Student: How can a nanobody grip a site that mixes greasy helix faces, charged side chains and an exposed loop backbone? The target is human Enhancer of rudimentary homolog.

Target sequence: SHTILLVQPTKRPEGRTYADYESVNECMEGVCKMYEEHLKRMNPNSPSITYDISQLFDFIDDLADLSCLVYRADTQTYQPYNKDWIKEKIYVLLRRQAQQAGK

Starting nanobody: EVQLVESGGGLVQPGGSLRLSCAASGFTISEYAMSWVRQAPGKGLEWIGVISSYGLTLYNPSLKSLVTISRDNSKNTLYLQMNSLRAEDTATYYCARDSESGFSDSYDGLDIWGQGTTVTVSS

Predicted structure:
């Protein structure tokens, strides 16, 4: 589903940005890439960036706002989702990848 | 040819530490999610943790205090640091590649596995 990510990094409204994605999964990857890019700026000499999910969630919590709008074809509307939903979705997607290890 | 080779296993005393390596060839590890999995003698597979292509890690909650996954993209190598090892951590440790380069809804699983490296924690 087409998904629009809405980002407000600080309480200053002029810093608001948005991005759109072809799917929820690509949007969640976009959130992870946003944090990875943040870490690269903070650590330009690091050869490889690694962070655990709690660091990502702290970063999300520190944003003034983070939300997304997910297109629903059955209603032809966009459903809004907040930070907590985004955090949970990222966790579930990453956990699903890991749980396939039993195969 | 796509290949994963684990190394660094061996005998270690309880309370000790060990770093396992997983050398990848035939593909770029930073483009895939990578997992560590272990199998204790006579037991089933136990997932340890995953690192996404974006560097995000998630661990099995029961093992989180013992392990850290990292990678060195310049060496195309995945690592598992294990600390405070106990006898129950005796197992063969495998690295594996997710079949997808990003997040996926599909059930394709881990498509490439290494041969494993054996860790023995002596009592």
């Amino acid at each position: 589903s087409h998904t629009i990510l809405l980002v407000q990094p600080t309480k200053r409204p002029e810093g608001r940005t948005y991005a759109d994605y072809e799917s929820v999964n690509e949007c969640m990857e976009g959130v992870c890439k946003m944090y990875e890019e943040h870490l690269k700026r903070m650590n330009p000499n690091s050869p490889s960036i690694t962070y655990d999910i709690s660091q990502l969630f702290d970063f999300i919590d520190d944003l003034a706002d983070l939300s997304c709008l997910v297109y629903r074809a059955d209603t032809q509307t966009y459903q809004p989702y907040n930070k907590d939903w985004i955090k949970e979705k990222i966790y579930v997607l990453l956990r699903r990848q890991a749980q396939q290890a039993g195969k | 040819e796509v290949q994963l080779v684990e190394s660094g296993g061996g005998l270690v005393q309880p309370g000790g530490s060990l770093r396992l390596s997983c050398a990848a060839s035939g593909f770029t590890i930073s483009e895939y999610a990578m997992s560590w999995v272990r199998q204790a003698p006579g037991k089933g597979l136990e997932w340890i943790g995953v690192i996404s292509s974006y560097g995000l890690t998630l661990y099995n909650p029961s093992l989180k205090s013992l392990v850290t996954i990292s990678r060195d993209n310049s060496k195309n190598t995945l690592y598992l640091q294990m600390n405070s090892l106990r006898a129950e951590d005796t197992a063969t440790y495998y690295c594996a590649r997710d079949s997808e380069s990003g997040f996926s809804d599909s059930y394709d699983g881990l498509d490439i596995w290494g041969q494993g490296t054996t860790v023995t924690v002596s009592s």

Tutor: It must cover nonpolar surface while giving buried polar groups partners. All structures and binding effects here are computed, so experiments might disagree. Numbering runs sequentially along each chain, not by an antibody scheme.

Student: What do the binder changes Tyr54Pro, Asp98Leu and Gly109Thr do?

Tutor: Together they are predicted to improve binding, giving the current lead. In CDR2, Pro54 keeps target Cys32 and Lys33 but loses tyrosine's hydrogen bond to Glu29. In CDR3, Leu98 still meets target Gln97, while Thr109 loses a backbone bond to Gln100. These contacts don't explain the gain.

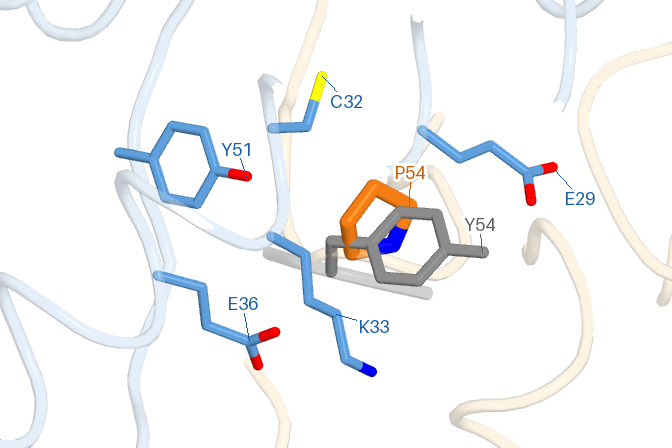
Tyr54Pro, old side chain gray and new orange, with target Glu29, Cys32 and Lys33 in blue. Each close-up shows one of several predicted models, with close polar atoms joined by dashes; only those that persist from model to model count as bonds in the text.

Student: And Ala33Phe, in CDR1?

Tutor: It is expected to reduce affinity and is dropped. The ring reaches target Leu94 and Gln97, but binder Phe103 loses its Asn25 contact and backbone bond to Glu29, suggesting that CDR3 is displaced.

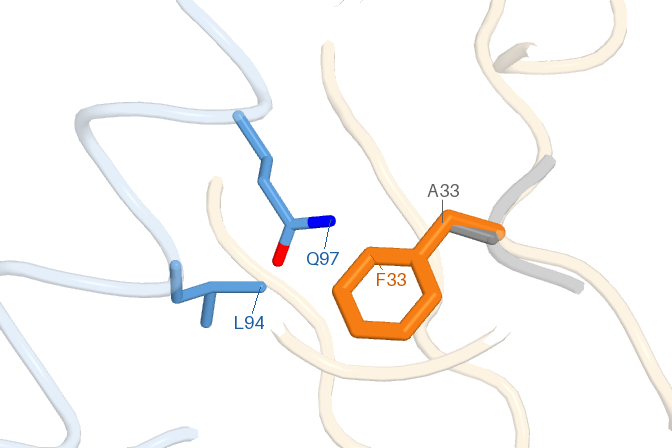
Ala33Phe beside target Leu94 and Gln97.

Student: What about Pro54Phe, Leu56Ala and Thr57Ile in CDR2?

Tutor: This trio is expected to enhance affinity and joins the current lead. Phe54 spans target Glu29, Cys32 and Lys33, while Ala56 retains only Tyr51. Ile57 lies against target Tyr51 and adds a backbone bond to Ile53. This round alone cannot apportion credit.

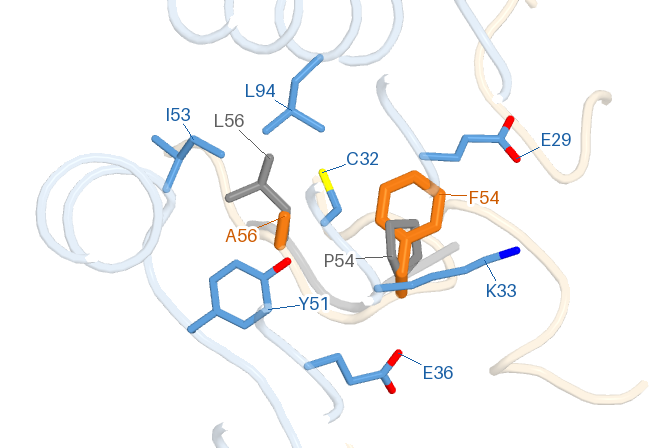
Pro54Phe and Leu56Ala with target Glu29, Cys32, Lys33 and Tyr51.

Student: Ile57Val, Ser99Lys and Asp108Tyr?

Tutor: They are predicted to impair binding slightly, so the current lead stands. Val57 preserves isoleucine's contacts, Lys99 finds no stable partner, and Tyr108 gains target Arg96 and Gln97. The cause is unclear.

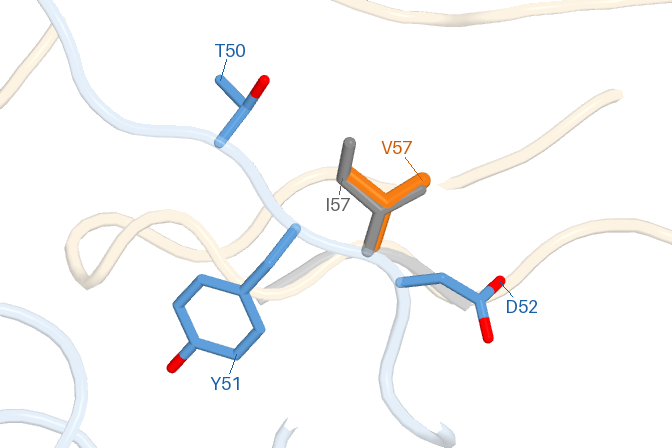
Ile57Val beside target Thr50, Tyr51 and Asp52.

Student: How do Phe103Met, Ser104Glu and Leu110Thr fare in CDR3?

Tutor: They are expected to reduce affinity sharply and are discarded. Phe103 fits between target helices, and methionine reaches Ile90 but gives up Asn25, Met28, Leu93 and Gln97. Losing the broad ring plausibly hurts, though Glu104 and Thr110, which only graze the target, may contribute.

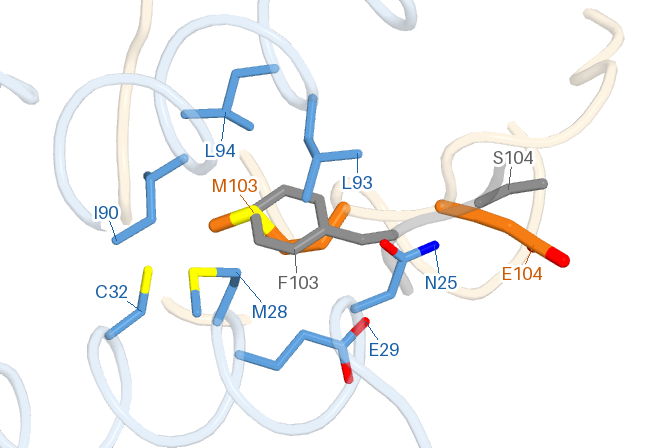
Phe103Met and Ser104Glu with target Asn25, Met28, Ile90 and Leu93.

Student: What does Asp108Tyr do alone?

Tutor: Predicted binding is about the same, and aspartate stays. Tyrosine turns glancing contacts with target Gln97 and Gln100 into packing and hydrogen bonds, which perhaps only replace bonds to water.

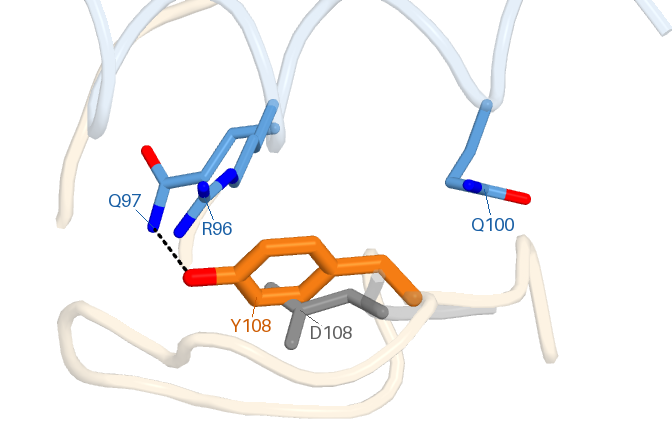
Asp108Tyr near target Arg96, Gln97 and Gln100.

Student: And Ala33His, Tyr107Asp and Thr109Gly?

Tutor: The combination is predicted to impair binding and is set aside. His33 hydrogen-bonds to target Gln97, and Asp107 and Gly109 to Gln100. These bonds may not repay the loss of Tyr107's packing against target Arg96 and Gln100.

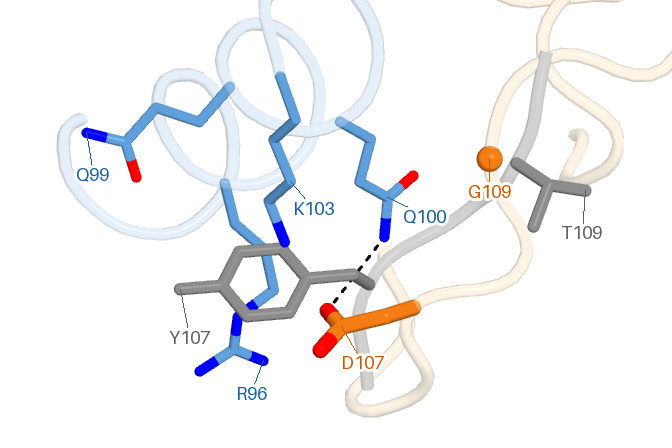
Tyr107Asp and Thr109Gly near target Arg96 and Gln100.

Student: What about Asp108Leu?

Tutor: Expected affinity hardly moves, so the current lead remains. Leucine rests against target Arg96 and Gln97, but as with tyrosine, extra contact here brings no evident benefit.

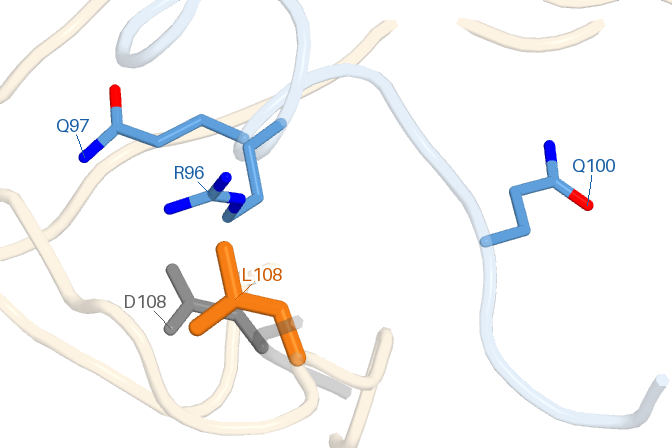
Asp108Leu near target Arg96, Gln97 and Gln100.

Student: Val50Leu, Ser104Glu and Asp105Trp?

Tutor: These are predicted to impair binding greatly and are not kept. Leu50 adds target Gln97, but Trp105 loses the hydrogen bond to Asn25. Glu104 bonds to target Ser23 yet sits near Glu26, where like charges may repel.

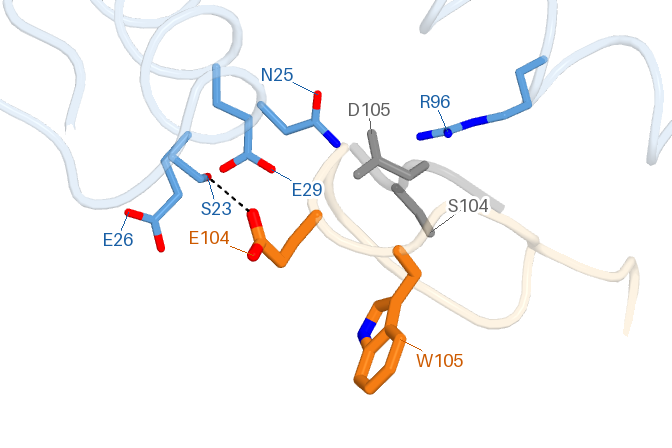
Ser104Glu and Asp105Trp with target Ser23, Asn25, Glu26 and Arg96.

Student: What happens with Ile57Ser?

Tutor: It is expected to reduce affinity steeply, so isoleucine stays. Backbone bonds to target Tyr51 and Ile53 survive, but a hydrogen bond replaces the packing against Tyr51. Nonpolar bulk seems to matter here. Binder Phe103 also loses target Cys32 and Leu94.

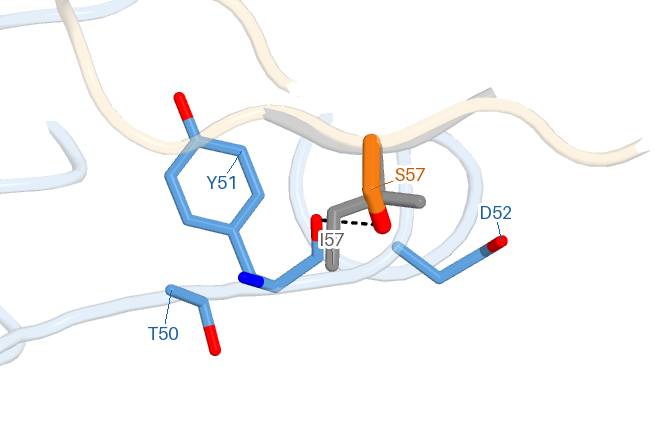
Ile57Ser beside target Thr50, Tyr51 and Asp52.

Student: And Ile57Val with Glu100Lys and Thr109Gly?

Tutor: Predicted binding is essentially unchanged, and none is adopted. Val57 now leans on target Thr50, keeping the backbone bond to Tyr51 but not Ile53. Lys100 has no lasting contact, and Gly109 bonds through its backbone to target Gln100.

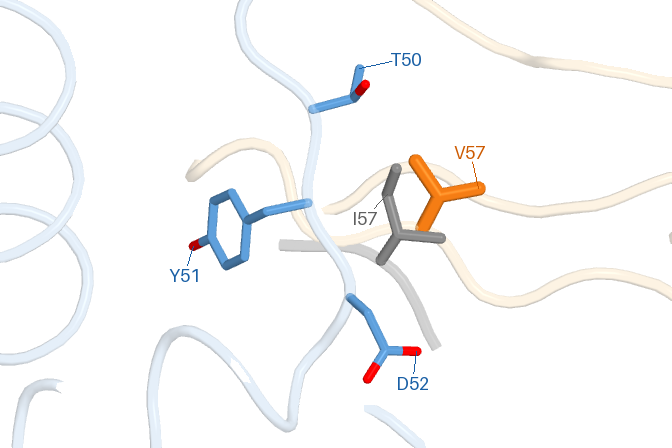
Ile57Val with target Thr50, Tyr51 and Asp52.

Student: What about Ile57Thr?

Tutor: This reversion is predicted to impair binding, so isoleucine is retained. Like serine, threonine trades packing on target Tyr51 for a hydrogen bond. Its extra methyl group may explain the smaller penalty.

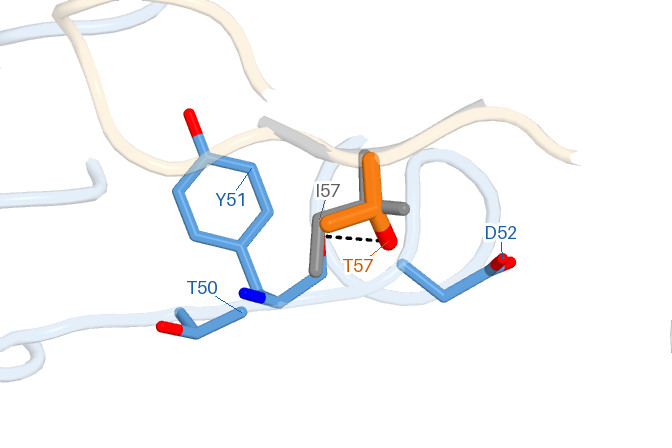
Ile57Thr beside target Thr50, Tyr51 and Asp52.

Student: Val50Trp, Gly102Lys and Asp105Glu?

Tutor: Together they are expected to reduce affinity greatly and are dropped. Trp50 adds target Gln97, Lys102 meets Glu29, and Glu105 forms a salt bridge with Arg96. Crowding is possible, since all three grow, but the contacts show no clear cause.

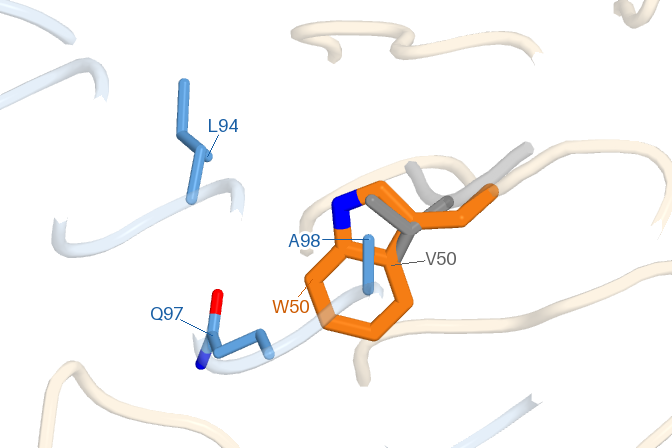
Val50Trp near target Leu94, Gln97 and Ala98.

Student: How does Gly102Ser fare?

Tutor: It leaves expected affinity about level, and glycine stays. Either residue only brushes target Glu29 and Gln97, so the hydroxyl seems to add little.

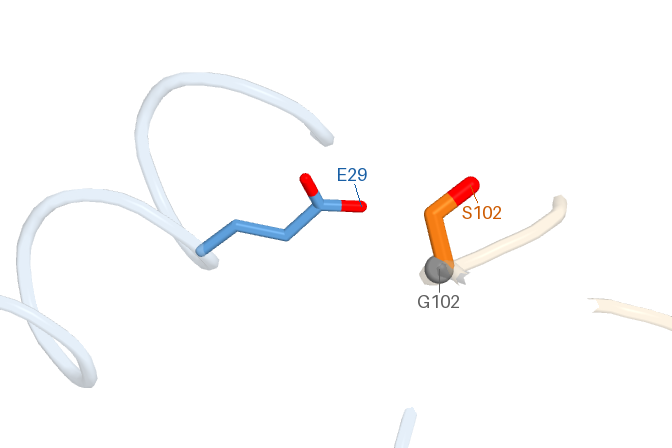
Gly102Ser near target Glu29.

Student: And Tyr107Leu?

Tutor: Binding is predicted to stay similar, so the current lead holds. Leucine keeps target Gln100 and exchanges Arg96 for Gln99, suggesting that this contact needs no aromatic ring.

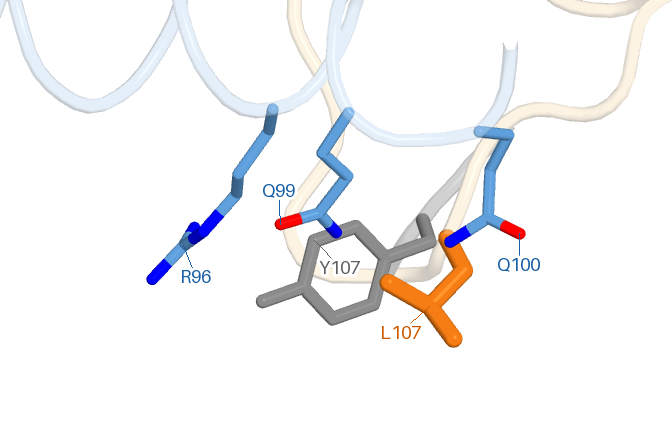
Tyr107Leu near target Arg96, Gln99 and Gln100.

Student: What of Val50Tyr, Ala56Leu and Leu58Trp?

Tutor: They are predicted to impair binding and are left out. Tyr50 hydrogen-bonds to target Gln97, Leu56 reaches Ile53 and Leu94, and Trp58 swaps Arg95 for Ile53. However, binder Ile57 loses its Tyr51 packing and backbone bond to Ile53, so the added bulk may pry the paired backbones apart.

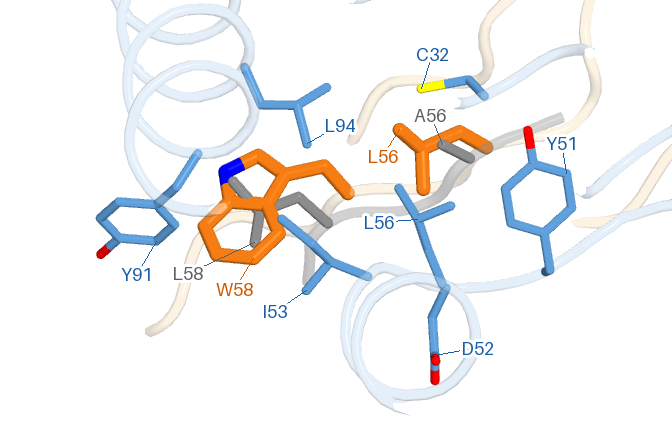
Leu58Trp and Ala56Leu with target Tyr51, Ile53, Tyr91 and Leu94.

Student: What does Ala33Phe do on the current lead?

Tutor: Here it is expected to enhance affinity slightly, and it is kept. The ring packs against target Gln97, which alanine only skims. Binder Phe103 loses Gln97 but this time retains Asn25 and its backbone bond to Glu29. Perhaps the altered CDR2 accommodates the ring differently.

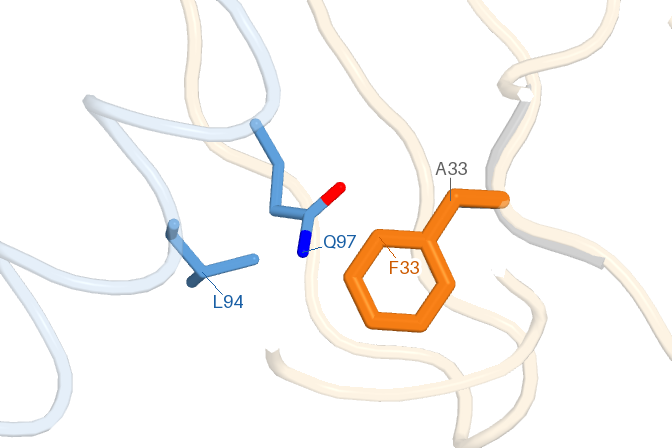
Ala33Phe with target Leu94 and Gln97.

Student: Which design comes out best overall?

Tutor: That one, which is predicted to improve binding greatly over the start. It carries Ala33Phe, Tyr54Phe, Leu56Ala, Thr57Ile, Asp98Leu and Gly109Thr.

Final sequence: EVQLVESGGGLVQPGGSLRLSCAASGFTISEYFMSWVRQAPGKGLEWIGVISSFGAILYNPSLKSLVTISRDNSKNTLYLQMNSLRAEDTATYYCARLSESGFSDSYDTLDIWGQGTTVTVSS

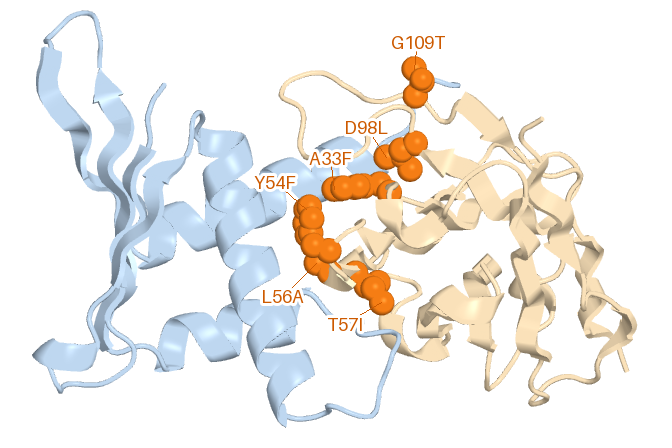
The final complex, target pale blue and binder pale orange, with side chains that differ from the start as orange spheres.

Student: So what does this target want from a binder?

Tutor: The predictions favor a CDR2 whose backbone, at Gly55 and Ile57, pairs with the target around Tyr51 and Ile53. The clearest preference is for a branched, nonpolar side chain at binder position 57, since threonine and especially serine fare worse.

They also favor Phe54 and Phe103 over the target helix bearing Glu29 and Cys32, Leu58 against Tyr91, Leu94 and Arg95, and Asp105 bonded to Asn25, although that evidence comes from grouped changes. Phe33 helps slightly, depending on its surroundings, while binder positions 107 and 108 tolerate leucine without gain.

Besides a polar residue at 57, the predictions disfavor combinations that enlarge binder Val50 or put glutamate at 104. More contacts alone are no reliable guide, particularly when they come at the expense of existing nonpolar packing.